Biochemist: A phenylalanine sits in a loop of our target, a thioredoxin family protein from Bacillus sp. 165, facing a nanobody binder.

The target reads: MCLLFVKSINCGVCDVVLEKTIGLLQEYPMIKSMLVPMDTVPQVAAEYLVFTAPALLFFVGGKEVSRHARFIKFEDLEREFHNWKELTE

The starting nanobody, numbered sequentially, reads: QVQLVESGGRLVQTGGSLRLSCAASGDTPKLYASGWFRQAPGKEREFVAAIRIEGGTTYYADSVAGRFTISRDNAKNTVALQMNSLKPEDTAIYYCAAIFQQNPSRFKMYWGQGTQVTVSS

Predicted complex (target, then binder):
Amino acid sequence: MCLLFVKSINCGVCDVVLEKTIGLLQEYPMIKSMLVPMDTVPQVAAEYLVFTAPALLFFVGGKEVSRHARFIKFEDLEREFHNWKELTE
Amino acid sequence: QVQLVESGGRLVQTGGSLRLSCAASGDTPKLYASGWFRQAPGKEREFVAAIRIEGGTTYYADSVAGRFTISRDNAKNTVALQMNSLKPEDTAIYYCAAIFQQNPSRFKMYWGQGTQVTVSS
Repeated sequence: MCLLFVKSINCGVCDVVLEKTIGLLQEYPMIKSMLVPMDTVPQVAAEYLVFTAPALLFFVGGKEVSRHARFIKFEDLEREFHNWKELTE
Repeated sequence: QVQLVESGGRLVQTGGSLRLSCAASGDTPKLYASGWFRQAPGKEREFVAAIRIEGGTTYYADSVAGRFTISRDNAKNTVALQMNSLKPEDTAIYYCAAIFQQNPSRFKMYWGQGTQVTVSS
């Protein structure tokens, strides 16, 4: 399972969301994560059809299963991580 | 639920042109972004082009830059790919993808079933 975190440099909200995401991921070591700085690699972000930050793209078995952006609700994100952990264990 | 349907794929000769269209049907919330991908036999699916709906910014793979143009019909909420100077290497199944905003924090990606483009020598 993989999580892409898309952020921009001049985005204070992105930094807060990133800190919370890192904290949540400590409980889910089976989820690999990658940071995509859209300001320096905009072509990579475009290849995932991502044009806003912050954004979290969640992949299971190489397929995108969900996408959270803008006003991200961590309760929804954590419930999703828990559900997928149970389905894959 | 949204369904995407590609159209316009056919056989064309090298150097020819073709226009693909992607139509969305069903309960379509706000379109956020759309793009075209392609998959040739025995290869992984690759990015071709994308458009950000807000602002209209476009992106292209290096292999198609200058030959392909992605555009949007705002009135019909459709996305098109104009393909010029076609090469045999452009032969693939072309997939439309679109991102719709379902609510303030959730976005969902939809894929079409694909349309075959064949470029003959």

How do they meet?

Structural biologist: All structures and binding effects here come from a prediction model, not from experiments. The binder's CDR1 and CDR2 loops surround that residue, Phe51, while CDR3 runs along target Arg67 to Phe71. Framework and CDR3 residues cover target Leu49. Each mutant is compared with the template, the best design so far.

Biochemist: If CDR3 carried isoleucine 99 to glutamine, proline 104 to valine and phenylalanine 107 to methionine, would predicted binding strengthen?

Structural biologist: No, it would weaken greatly, leaving no reliable pose. These residues originally touch target Leu49, Arg67 and Phe71, among others, but no single replacement can be blamed.

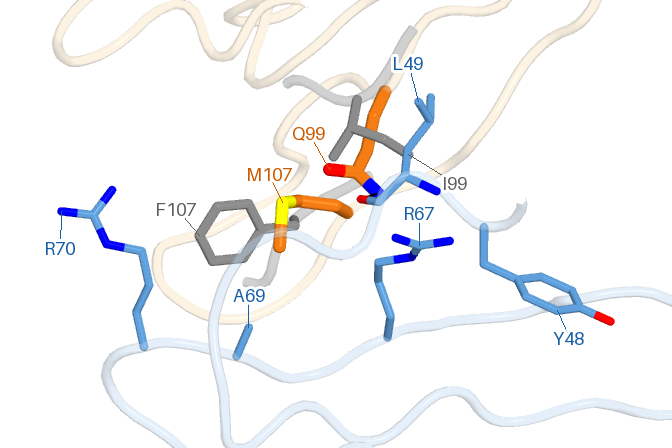
Replacements at binder 99 and 107 near Leu49 and Arg67, with old side chains gray, new ones orange and target residues blue. The close-ups each come from a single predicted structure, whose polar contacts are dashed; some don't hold up in repeat predictions, and the text doesn't count them.

Biochemist: Is a mutant with serine 34 to threonine, glycine 35 to serine and arginine 52 to lysine predicted to bind worse?

Structural biologist: Yes, far worse, with no dependable placement. In the template, 34 and 35 graze target Leu49, and 52 lies against Phe51. Both CDR1 replacements add bulk, so crowding is possible.

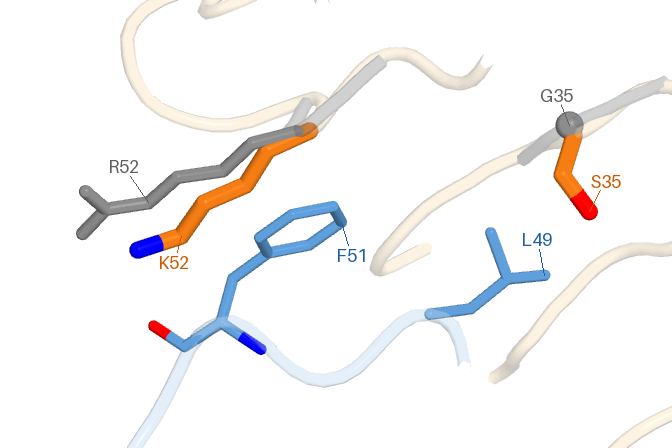
Binder Ser35 and Lys52, overlaid on the earlier pose near target Leu49 and Phe51.

Biochemist: Do isoleucine 99 to leucine, proline 104 to aspartate and serine 105 to glycine hurt predicted binding?

Structural biologist: Yes, badly, and the pose becomes uncertain. Binder Pro104 and Ser105 normally rest on target Phe71. Losing proline and gaining glycine may loosen CDR3.

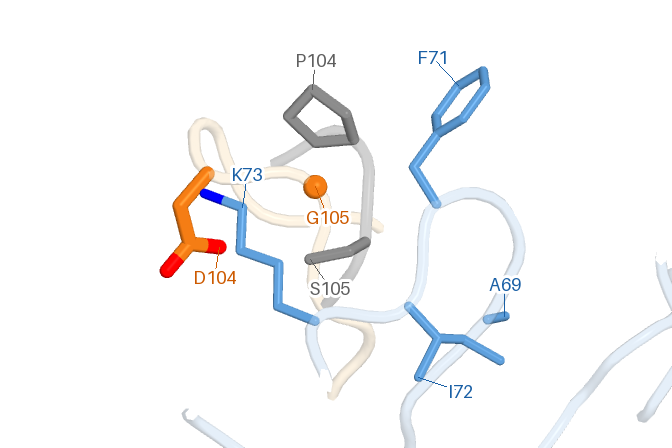
Binder Asp104 and Gly105, overlaid on the earlier pose near target Ala69 and Phe71.

Biochemist: With alanine 50 to phenylalanine, isoleucine 51 to valine and methionine 109 to valine, would modelled binding strengthen?

Structural biologist: No, it would fall sharply, without a convincing complex. Binder Met109 normally covers target Leu49, while 50 and 51 skim target Phe51. Valine may fall short at 109, or the ring may not fit at 50.

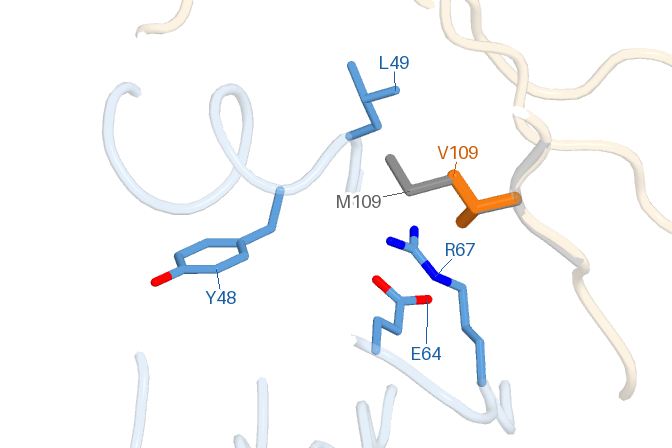
Binder Val109, overlaid on the earlier pose near target Leu49 and Arg67.

Biochemist: Is isoleucine 99 to valine alone predicted to be worse?

Structural biologist: No, it is far better and becomes the template. Both side chains contact target Leu49 and Arg67, so the contacts don't explain it. Perhaps one less carbon fits more comfortably.

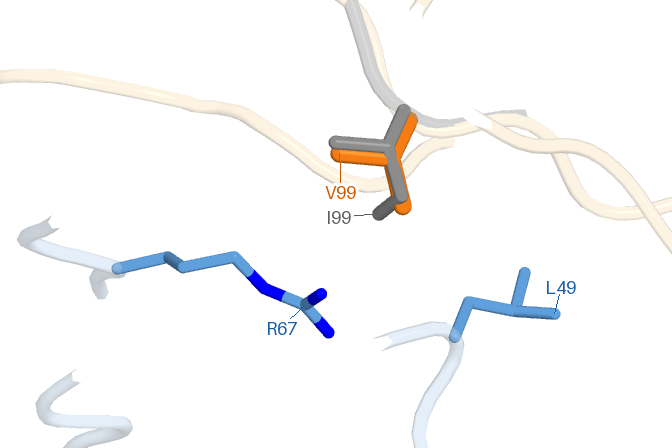
Isoleucine 99 to valine beside target Leu49 and Arg67.

Biochemist: Does tyrosine 32 to aspartate, in CDR1, hurt predicted binding?

Structural biologist: No, it helps, and is carried forward. Tyrosine lies against target Phe51 and Thr52 and hydrogen-bonds to their backbone, whereas aspartate merely brushes Arg70. Negative charge near that arginine might compensate, though no salt bridge appears.

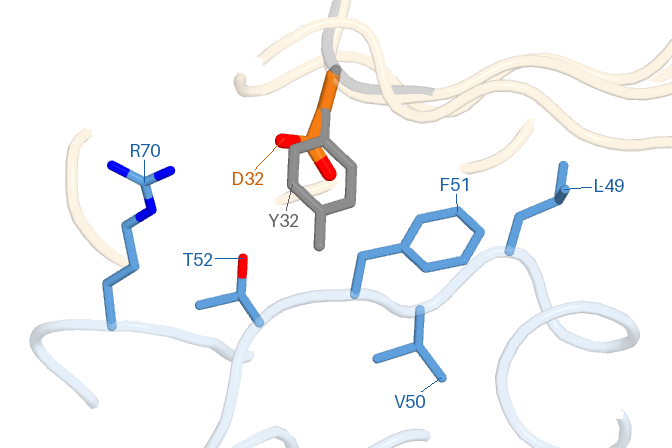
Tyrosine 32 to aspartate near target Phe51, Thr52 and Arg70.

Biochemist: Would valine 99 to threonine strengthen computed binding?

Structural biologist: No, it would weaken instead. Threonine keeps target Leu49 but loses Arg67, and binder Ser105 leaves Phe71. The shapes are similar, so the hydroxyl probably suits this greasy spot poorly.

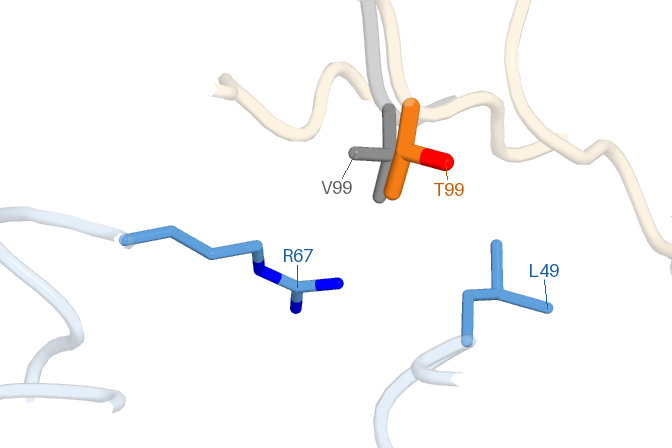
Valine 99 to threonine beside target Leu49 and Arg67.

Biochemist: Is serine 34 to asparagine worse in the model?

Structural biologist: No, it is about equivalent, so serine stays. Either only grazes target Leu49. Binder Phe47 loses target Ala46 and Ser105 loses Phe71, at no evident cost.

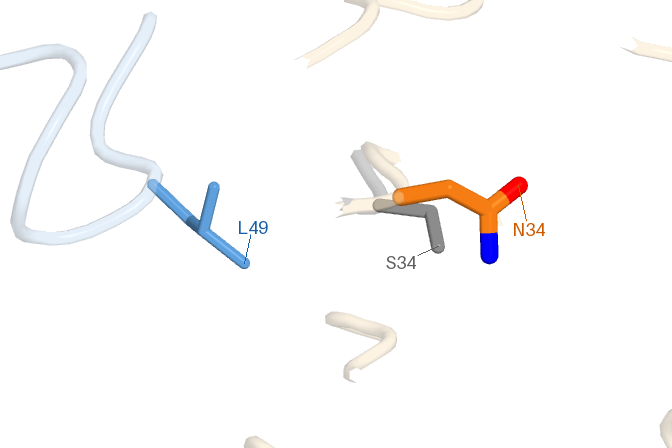
Serine 34 to asparagine near target Leu49.

Biochemist: Does arginine 106 to lysine hurt predicted binding?

Structural biologist: No, it is essentially unchanged, and arginine stays. Both lean on target His68 and form a salt bridge with Glu80, so either long, positive side chain seems adequate.

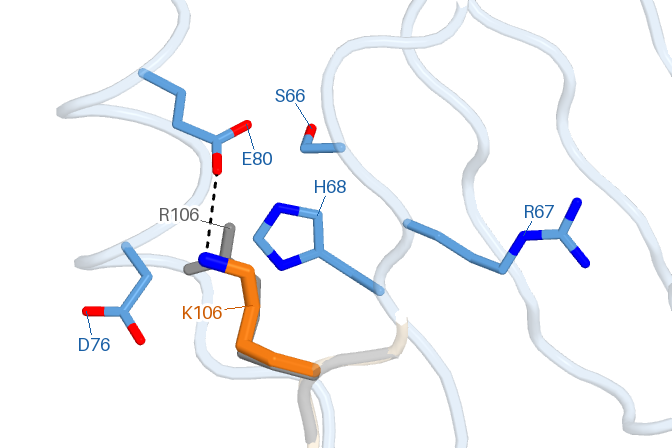
Arginine 106 to lysine beside target His68 and Glu80.

Biochemist: Would glycine 35 to arginine strengthen modelled binding?

Structural biologist: No, it would weaken drastically, and no trustworthy pose remains. Glycine sits just within reach of target Leu49, probably with no room for a long, charged side chain.

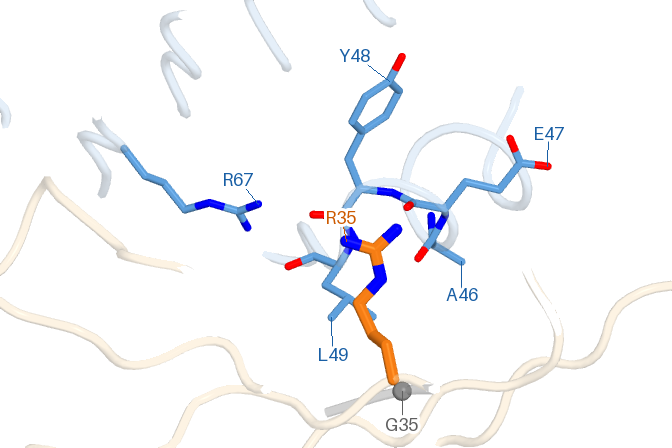
Binder Arg35, overlaid on the earlier pose near target Glu47 and Leu49.

Biochemist: Is phenylalanine 107 to leucine predicted to be worse?

Structural biologist: No, it is comparable, and the template stands. Leucine loses target Arg70, as does binder Glu54, but keeps the backbone hydrogen bond to Arg67 and contact with Arg67 and Ala69. A new backbone bond from binder Pro104 to Phe71 may offset the losses.

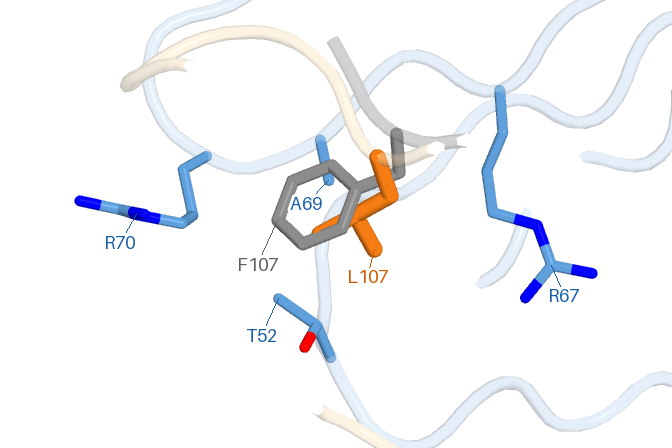
Phenylalanine 107 to leucine beside target Arg67, Ala69 and Arg70.

Biochemist: Do valine 99 to threonine, proline 104 to threonine and serine 105 to lysine hurt computed binding?

Structural biologist: Yes, severely. Although Thr104 settles on target Phe71, Thr99 hardly reaches Leu49 or Arg67, and Lys105 brings positive charge near target Lys73. The salt bridges to Arg70 and Glu80 vanish too. Repulsion may compound the cost Thr99 shows alone.

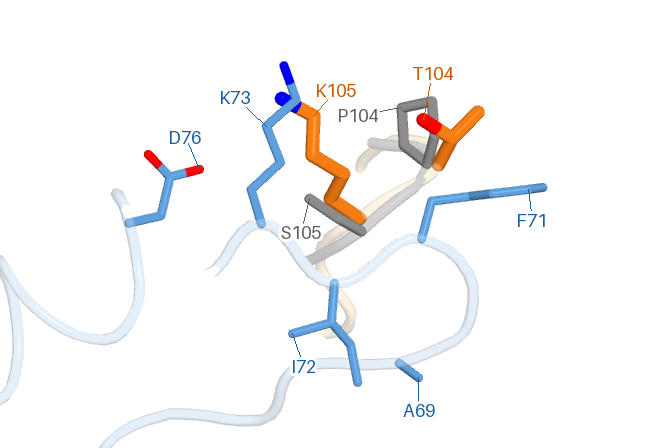
Binder Thr104 and Lys105 near target Phe71 and Lys73.

Biochemist: With arginine 52 to asparagine, proline 104 to glutamate and phenylalanine 107 to tyrosine, would predicted binding strengthen?

Structural biologist: Yes, it would, and all three enter the template. Asn52 keeps contact with target Phe51. Where proline only skims Phe71, Glu104 rests on it and forms a salt bridge with Lys73. Tyr107 trades packing against Arg70 for a hydrogen bond. These polar pairings plausibly help, but the credit cannot be divided.

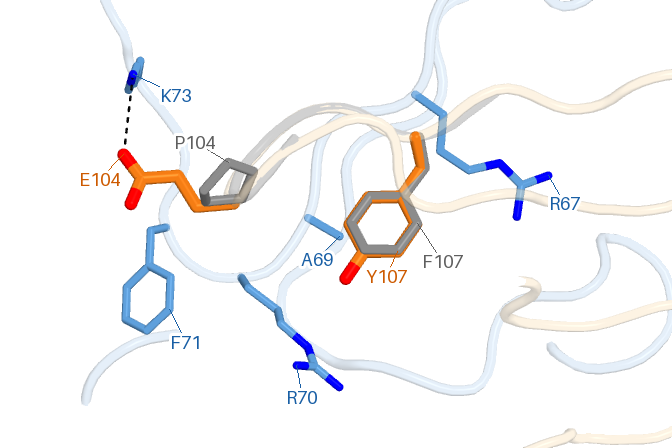
Binder Glu104 and Tyr107 beside target Arg70, Phe71 and Lys73.

Biochemist: Is a mutant with aspartate 32 to glycine, asparagine 52 to serine and tyrosine 59 to glutamine predicted to be worse?

Structural biologist: Yes, it is worse. Position 32 loses its faint touch on target Thr52, while Ser52 still meets Phe51. Gln59 keeps Pro42 and Ala46 but loses Phe51. Binder Ala50 and Thr57 now touch that ring, perhaps poor substitutes for an aromatic partner.

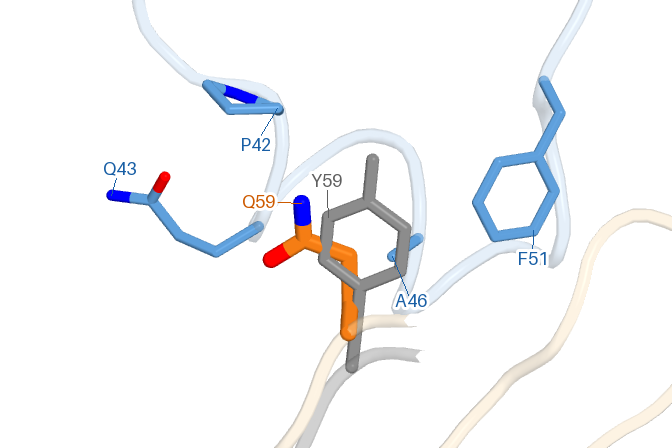
Tyrosine 59 to glutamine near target Pro42, Ala46 and Phe51.

Biochemist: Does tyrosine 107 to valine hurt modelled binding?

Structural biologist: Yes, it hurts. Valine retains target Arg67 and Ala69 but cannot hydrogen-bond to Arg70, and new contacts elsewhere in CDR3 don't compensate. Since leucine matches phenylalanine here, shorter reach or the missing hydroxyl may matter more than the ring.

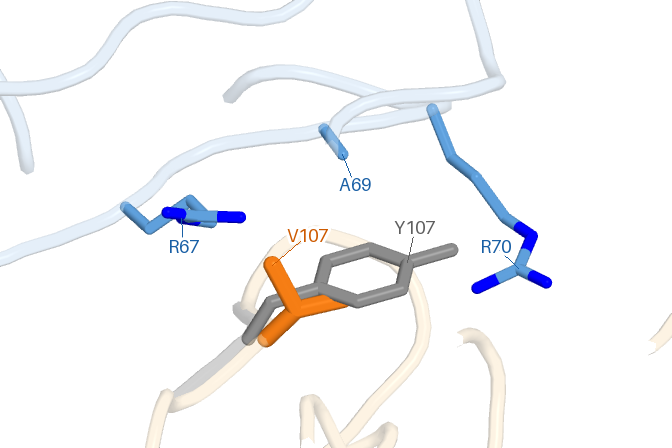
Tyrosine 107 to valine beside target Arg67, Ala69 and Arg70.

Biochemist: Would alanine 33 to valine, alanine 97 to phenylalanine and serine 105 to isoleucine strengthen predicted binding?

Structural biologist: No, it would drop steeply, with no credible pose. The original residues respectively touch target Phe51, graze Leu49 and bond to Ala69's backbone. All three grow, which suggests crowding.

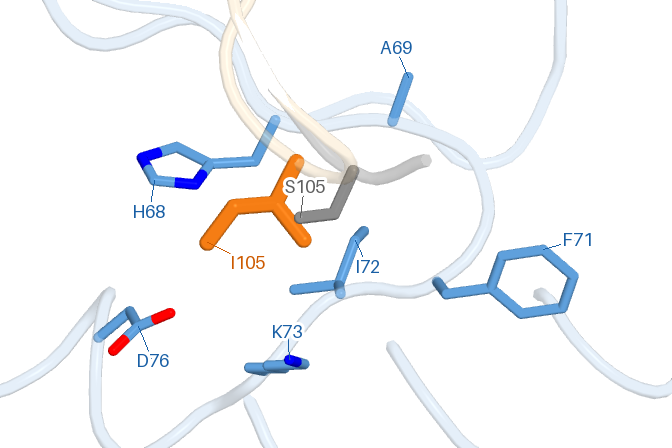
Binder Ile105, overlaid on the earlier pose near target Ala69 and Phe71.

Biochemist: Is a mutant with serine 105 to glutamine, arginine 106 to histidine and tyrosine 107 to threonine predicted to be worse?

Structural biologist: Yes, far worse. Gln105 reaches target Phe71 and Lys73, but the backbone bonds to Ala69 and Arg67 disappear, as do the salt bridges to Glu80 and Lys73. This stretch of CDR3 seems to peel off the target's strand.

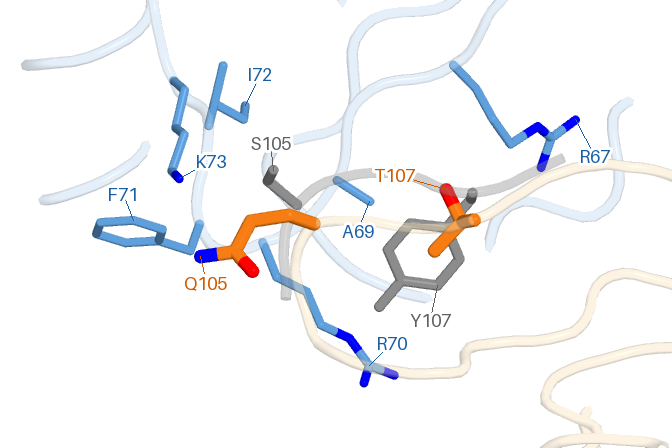
Binder Gln105 and Thr107 near target Arg67, Ala69 and Phe71.

Biochemist: Which design is best overall?

Structural biologist: The template carrying Asp32, Asn52, Val99, Glu104 and Tyr107, which has a confidently modelled interface and is predicted to bind far better than the start.

Its sequence is: QVQLVESGGRLVQTGGSLRLSCAASGDTPKLDASGWFRQAPGKEREFVAAINIEGGTTYYADSVAGRFTISRDNAKNTVALQMNSLKPEDTAIYYCAAVFQQNESRYKMYWGQGTQVTVSS

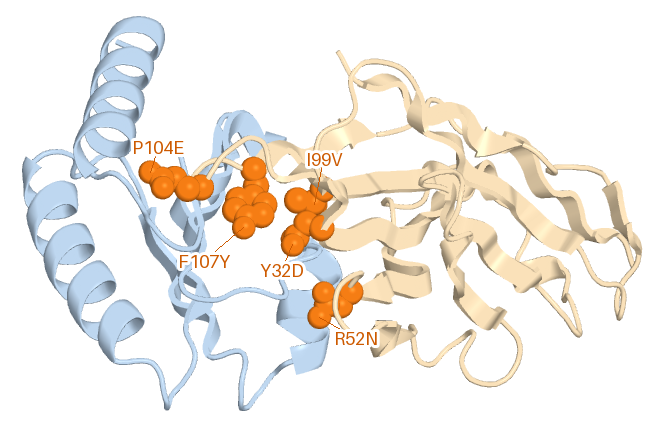
The final complex, target pale blue and binder pale orange, with side chains that differ from the start as orange spheres.

Biochemist: So what does this target want?

Structural biologist: The predictions favor a CDR3 whose backbone at 105 and 107 pairs with target Ala69 and Arg67, with a sizeable side chain at 107, such as tyrosine reaching Arg70. At 99 they favor compact, nonpolar valine, which covers Leu49 alongside binder Met109. Target Phe51 sits against binder Ala33, Asn52 and Tyr59.

Around these, the favored design matches charges: arginine at 106 for target Glu80, where lysine also serves, Glu104 for Lys73, and Glu54 for Arg70. Aspartate is preferred over tyrosine at 32.

The predictions argue against threonine at 99, valine at 107 and arginine at 35. Less certainly, because those replacements come in groups, they discourage positive charge at 105 and extra bulk at 33, 50 and 97.